# Substitutions in a minibinder against a Bowmanella AIG2-like protein

The target was the gamma-glutamylcyclotransferase AIG2-like domain-containing protein from Bowmanella.

Target sequence: MSGHTLYFAYGSNMSQARLAARIPSASKLIAAELMGFVLAFNKPGMDGSAKGNLLRTGNPIDSVWGVVYQIDSAALPLLDRIEGDGYIRRTVAVYLDDIRLEVQTYLATQVQTDLKPFTWYKRHVLTGARENSLPAAHIRYISSVKAIKDPKLPRHNMEVGLYHDGTETPLVNSLAPARASVGF

Starting minibinder sequence: RKGLPGRTPAQEEQDIATLTPLISLMVVYNQLDENDASQEAKDAALQAVADFIAGSDPAIRPDVEKLNRHIMATFAAQAEERARRRGGRRRR

Modelled complex:
């Protein structure tokens, strides 16, 4: 036994930059398909926004695309803590064509359908979907999800700062004051 | 998409058990590459992957080879990105 775990990300952790910032040992492997589910943005976040979730439909033509990583099993408690009590970890089967992998993923413990994702969260999901070349229909679905601006601008700026595309000068004296966490 | 056609549940379980060691060997290679290990070490890790594939069950070998190609493409894209970051100040 290798002490490694396969982890299936279908939301913001499909972005390599975001996952690497949180779980440094993660190794990206492949894009894969989970059948019998649909992607929804209905998991309530502590920040008042919606996060991604997998809704089981039981219909074999429904599927969700995501990214499989290998992580150290020792990192699972950290990943559980990052995901928080609003998710629970479960084993699912995902496919690359006929190749079946058993992987860990996170399902919401509660759903709330009247929330919207923040635009920075949707950006993480889209960045991950695009960099992993997920099917165009899946990317179009994610793109169509309505999102709202995070009312806390510093959090928004921190989240999108991972991509260095929020300004033509990524180091816009952003080191100004080295106290980025403070001076919004 | 239930796994390979004509496989029993026991054969599917064995197929999954085959894929775990393959993935572990491939990640070892990628870690060596990320850390700029010697070419000899990287070649040995790649040879271990090749030997594993060659010894795999012929019934699943085409899919084992497909998984290897997809994962190696992922690692290659990451290596290109690292190289771009190292050379980015030259811009050529």

Every structure and every verdict on binding here came from computation, not from measurement.

## Serine 24 to tyrosine

The first design changed serine 24 to tyrosine in the binder's helix 1, where the serine only grazed target Gln70. The substitution was predicted to be harmless but no help. Tyr24 reached target Met1 and His4, but contact so near the end of a chain may have been worth little. The starting binder remained the parent sequence.

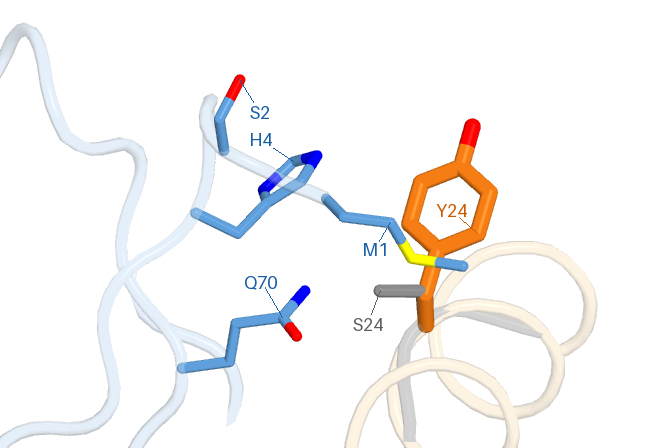
Serine 24 to tyrosine, with the old side chain in gray, the new one in orange, and target Met1, Ser2, His4 and Gln70 in blue. In every panel, a dashed line is a polar contact in that particular model; the text goes by what most predictions agree on, which may be fewer bonds.

## Leucine 67 to alanine

In binder helix 3, Leu67 lay in light contact with target Ile30, Leu96 and Ile99. Changing leucine 67 to alanine was predicted to diminish binding sharply, and the design was dropped. No reliable bound arrangement emerged, so new contacts could not be read. The leucine probably filled a hydrophobic space that a methyl group could not.

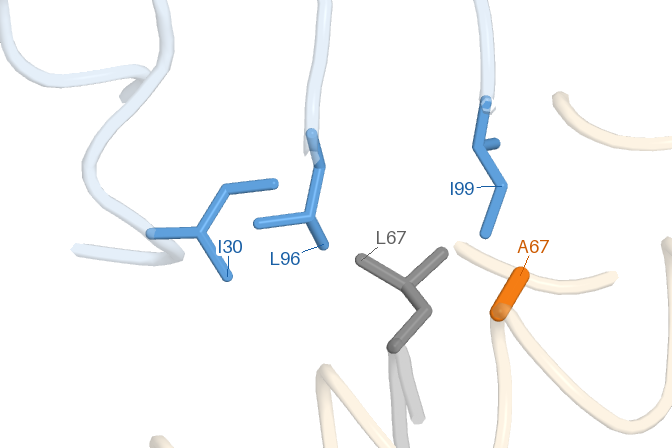
Leucine 67 to alanine, beside target Ile30, Leu96 and Ile99.

## Aspartate 63 to serine

Binder Asp63, also in helix 3, rested against target Ile99 with its negative charge close to that of target Asp98. Changing aspartate 63 to serine was predicted to boost binding. Ser63 hydrogen-bonded to Asp98, although binder Arg1 lost contact with target Tyr95. The gain likely came from trading repulsion for a neutral hydrogen-bond partner. Ser63 entered the parent sequence.

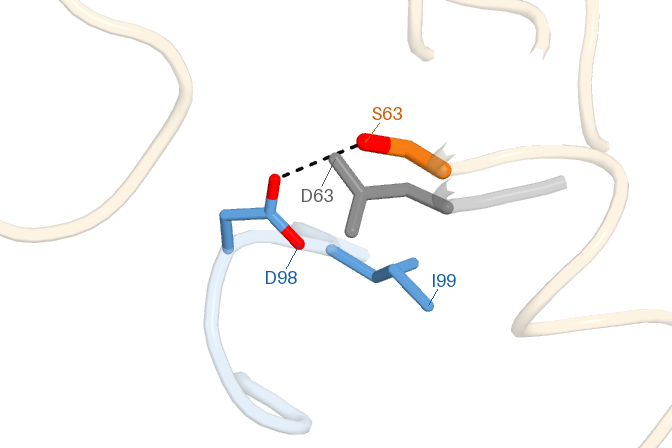
Aspartate 63 to serine, with target Asp98 and Ile99.

## Leucine 19 to tyrosine and glutamine 31 to arginine

This design changed leucine 19 to tyrosine and glutamine 31 to arginine, both in helix 1. The leucine had leaned on target Leu101, while the glutamine had no lasting partner. Together they were predicted to be helpful, and both were carried forward.

Tyr19 covered target Ile99 as well as Leu101, and Arg31 hydrogen-bonded to target Ser27 and the backbone of Ser25. Binder Gly3 and Leu4 also gained backbone-to-backbone hydrogen bonds with target Asp97 and Asp98, respectively. Wider hydrophobic cover or the new polar contacts could explain the gain, so neither substitution could be credited alone.

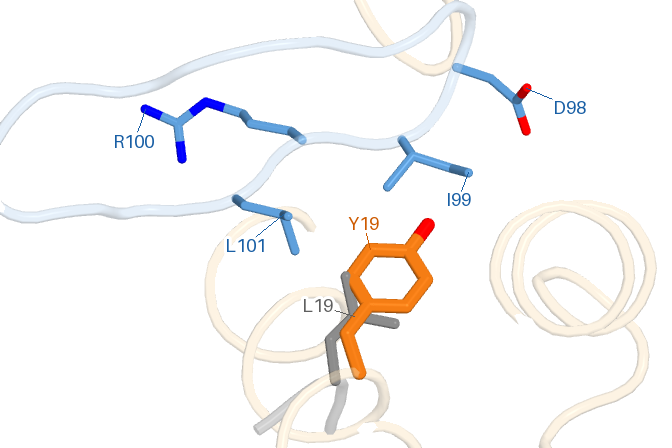
Leucine 19 to tyrosine, with target Asp98, Ile99, Arg100 and Leu101.

## Glutamate 13 to arginine

Binder Glu13 in helix 1 had no consistent contact with the target. Predicted binding stayed about level on changing glutamate 13 to arginine, and the parent sequence was kept. The arginine found no partner either. The backbone hydrogen bonds of binder Gly3 and Leu4 disappeared, which suggested that they had contributed little.

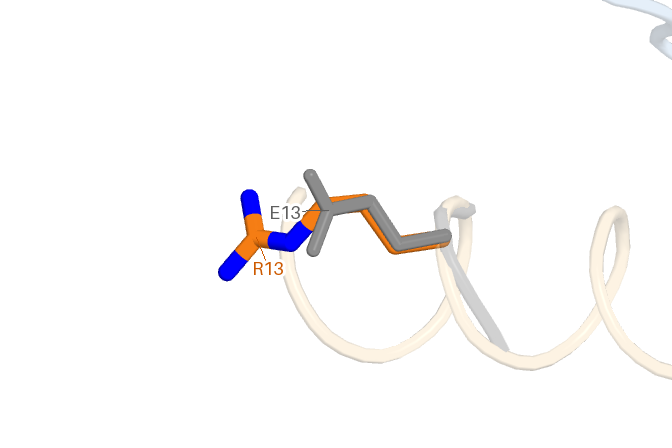
Glutamate 13 to arginine, with no target residue near enough to be drawn.

## Isoleucine 16 to arginine and histidine 70 to leucine

Next came isoleucine 16 to arginine in helix 1 and histidine 70 to leucine in helix 3. The isoleucine had touched target Arg100 and Glu102, and the histidine target Leu96. The pair was predicted to be neutral and was not adopted.

Arg16 formed a salt bridge with Glu102 but sat near the positive Arg100, while Leu70 only brushed target Leu29, Ile30 and Leu96. In the binder's opening loop, Gly3 and Leu4 let go of target Asp97 and Asp98, while Arg7 hydrogen-bonded to the Asp98 backbone and lay against the like-charged Arg100. Gains and losses may have cancelled.

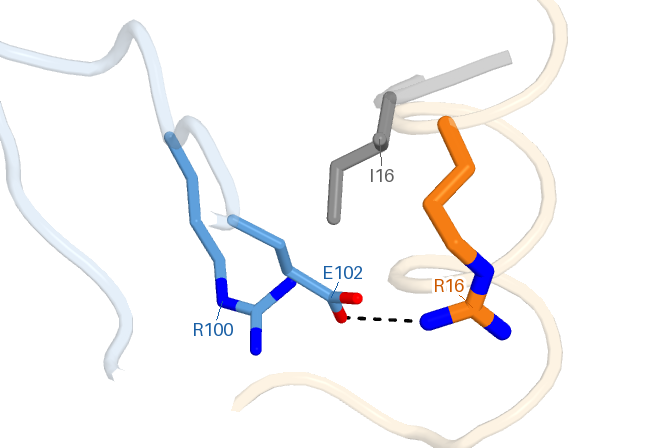
Isoleucine 16 to arginine, beside target Arg100 and Glu102.

## Proline 21 to aspartate

Binder Pro21 sat within helix 1 without a regular target contact. Changing proline 21 to aspartate was predicted to be helpful, and Asp21 joined the parent sequence. It had no steady partner either, but binder Ile23 gained contact with target Leu101, and binder Val27 with target Gln70. Proline cannot donate a helical backbone hydrogen bond, so its removal may have let the helix settle better against the target.

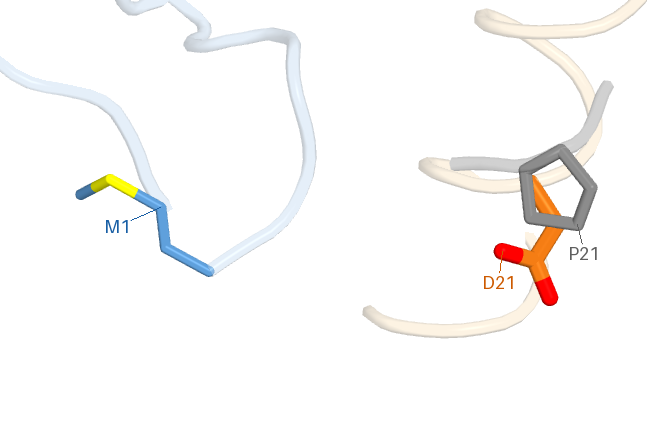
Proline 21 to aspartate, with target Met1.

## Lysine 2 to leucine and isoleucine 71 to tryptophan

This design paired lysine 2 to leucine in the opening loop with isoleucine 71 to tryptophan in helix 3. The lysine had lain against target Met35 and Tyr95, and the isoleucine against target Leu29. The combination was predicted to be very harmful and was discarded.

Leu2 kept the lysine's contacts, but Trp71 merely skimmed target Leu29 and Ile30. Binder Val27 came off target Ser27 and binder Phe75 off Leu29, although binder Lys66 gained contact with target Asp97. The bulky indole may have propped the surfaces apart, but it was not tested alone.

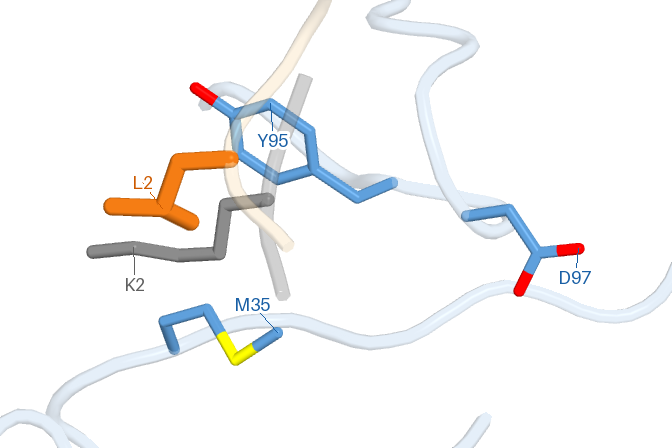
Lysine 2 to leucine, with target Met35, Tyr95 and Asp97.

## Arginine 31 to histidine

In the parent sequence, binder Arg31 hydrogen-bonded to the backbone of target Ser25 and formed a salt bridge with target Asp72. Changing arginine 31 to histidine was predicted to be harmless. His31 held no lasting contact, and binder Lys2 left target Met35 and Tyr95, so these interactions appeared dispensable. With nothing gained, Arg31 stayed.

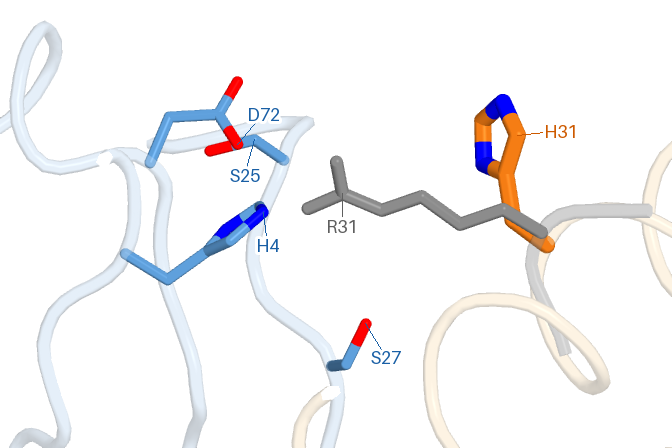
Arginine 31 to histidine, with target His4, Ser25, Ser27 and Asp72.

## Lysine 2 to arginine and histidine 70 to arginine

Binder Lys2 touched target Met35 and Tyr95, and binder His70 touched target Leu96. Changing lysine 2 to arginine and histidine 70 to arginine made little predicted difference, so neither was retained. Both arginines preserved those contacts, plausibly through their aliphatic stems. Binder Ser24 gained a hydrogen bond to target Gln70 and binder Ser63 met target Ile99, while binder Leu67 lost target Ile30.

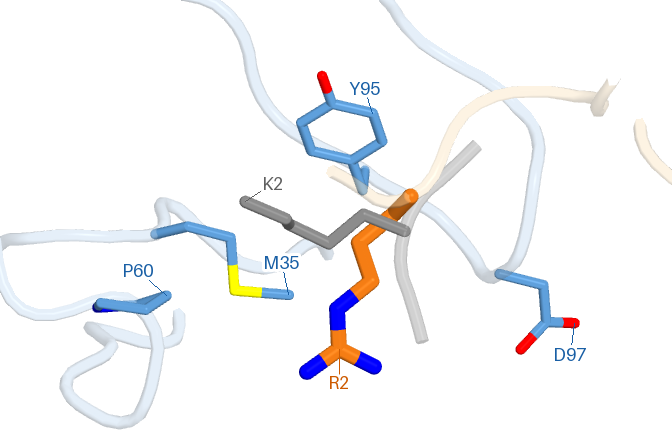
Lysine 2 to arginine, with target Met35, Pro60, Tyr95 and Asp97.

## Isoleucine 23 to tryptophan

Binder Ile23 in helix 1 nestled among target Leu6, Leu29, Gln70 and Leu101. Changing isoleucine 23 to tryptophan was predicted to diminish binding greatly, and the isoleucine was kept. Trp23 still touched the leucines and even hydrogen-bonded to Gln70, while binder Ile16 lost target Arg100. These contacts did not explain so large a drop, though the indole may have been too big for the site.

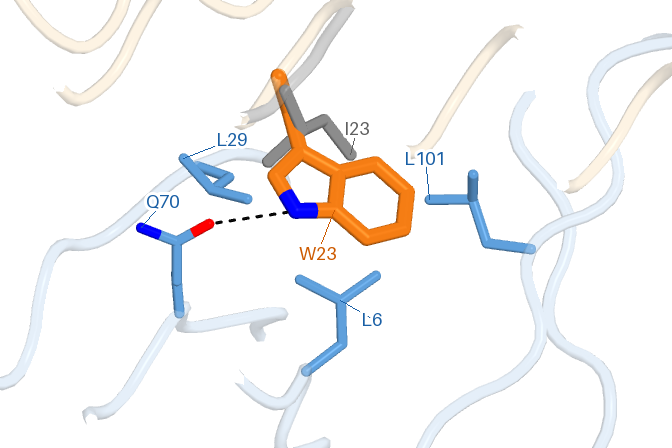
Isoleucine 23 to tryptophan, among target Leu6, Leu29, Gln70 and Leu101.

## Lysine 2 to methionine and tyrosine 19 to aspartate

This design changed lysine 2 to methionine and tyrosine 19 to aspartate. The lysine had rested on target Met35 and Tyr95, and the tyrosine on target Ile99 and Leu101. The pair was predicted to be harmful and was set aside.

Met2 only grazed target Tyr95, Asp97 and Asp98, and Asp19 retained just Leu101. Binder Ile16 lost target Arg100, and binder Ser63 its hydrogen bond to Asp98. A short, charged side chain on a hydrophobic patch was a plausible cause, although the methionine could have contributed.

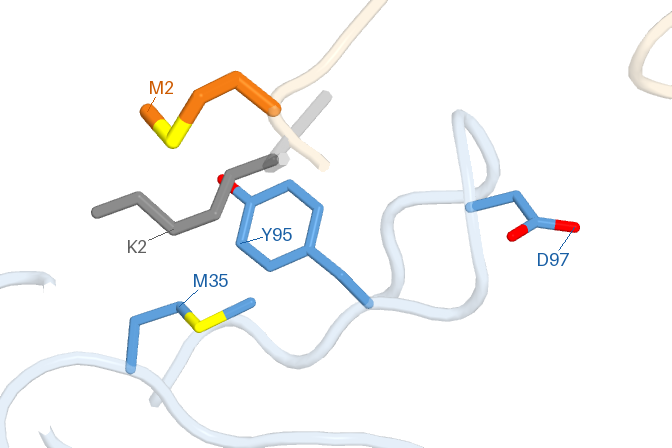
Lysine 2 to methionine, with target Met35, Tyr95 and Asp97.

## Arginine 85 to tyrosine

Binder Arg85, late in helix 3, had no stable target partner. Changing arginine 85 to tyrosine was predicted neither to boost nor to diminish binding. Tyr85 also made no lasting contact, probably because it lay outside the interface, and the parent sequence stood.

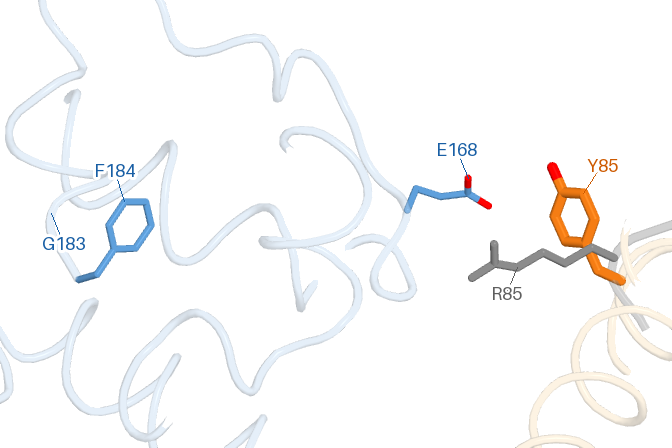
Arginine 85 to tyrosine, with target Glu168, Gly183 and Phe184.

## Arginine 31 to lysine

Changing arginine 31 to lysine replaced the binder side chain that engaged target Asp72 and the Ser25 backbone. The substitution was predicted to be harmless, without benefit, and was not kept. Lys31 hydrogen-bonded to that backbone and to target Ser27 but lacked the salt bridge. As with histidine, the result suggested a tolerant position.

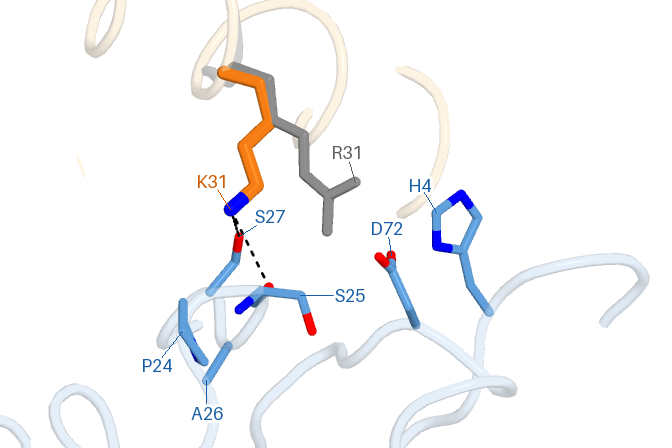
Arginine 31 to lysine, near target Ser25, Ser27 and Asp72.

## Arginine 1 to lysine

At the tip of the binder's opening loop, Arg1 had no persistent target contact in the parent sequence. Predicted binding was essentially unchanged by taking arginine 1 to lysine. Lys1 was equally unengaged, as might be expected of a loose terminus, and the arginine remained.

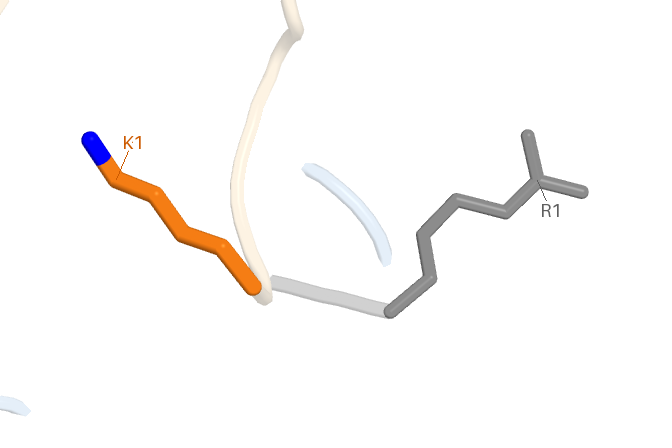
Arginine 1 to lysine, with the old binder laid onto the new pose and no target residue close enough to be drawn.

## The resulting binder and what the predictions favored

The best design carried aspartate 63 to serine, leucine 19 to tyrosine, glutamine 31 to arginine and proline 21 to aspartate. It was predicted to bind far better than the starting binder, with a confidently modelled interface.

Final sequence: RKGLPGRTPAQEEQDIATYTDLISLMVVYNRLDENDASQEAKDAALQAVADFIAGSDPAIRPSVEKLNRHIMATFAAQAEERARRRGGRRRR

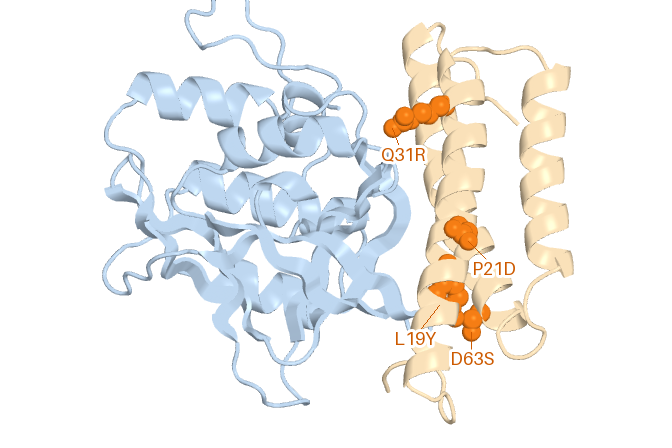
The whole final complex, with the target in pale blue, the binder in pale orange and side chains that differ from the start as orange spheres.

The predictions favored binder helices 1 and 3 covering the hydrophobic surface of target Leu6, Leu29, Ile30, Leu96, Ile99 and Leu101. Medium-sized aliphatic side chains suited binder positions 23, 67 and 71, and tyrosine suited position 19. Binder Val27, Lys66, Thr74 and Phe75 added contacts but were never varied, with Lys66 forming salt bridges to target Asp97 and Asp98, and Thr74 a hydrogen bond to the backbone of target Leu29.

They also favored a small, neutral hydrogen-bond donor at binder position 63, facing target Asp98, and aspartate over proline at position 21. Binder positions 1, 13, 24, 31 and 85 tolerated the alternatives tried, as did 16 and 70 in paired designs. The predictions argued against shrinking Leu67 to alanine, enlarging Ile23 to tryptophan or keeping aspartate at 63. Less certainly, because each came with a second substitution, they argued against tryptophan at 71 and aspartate at 19.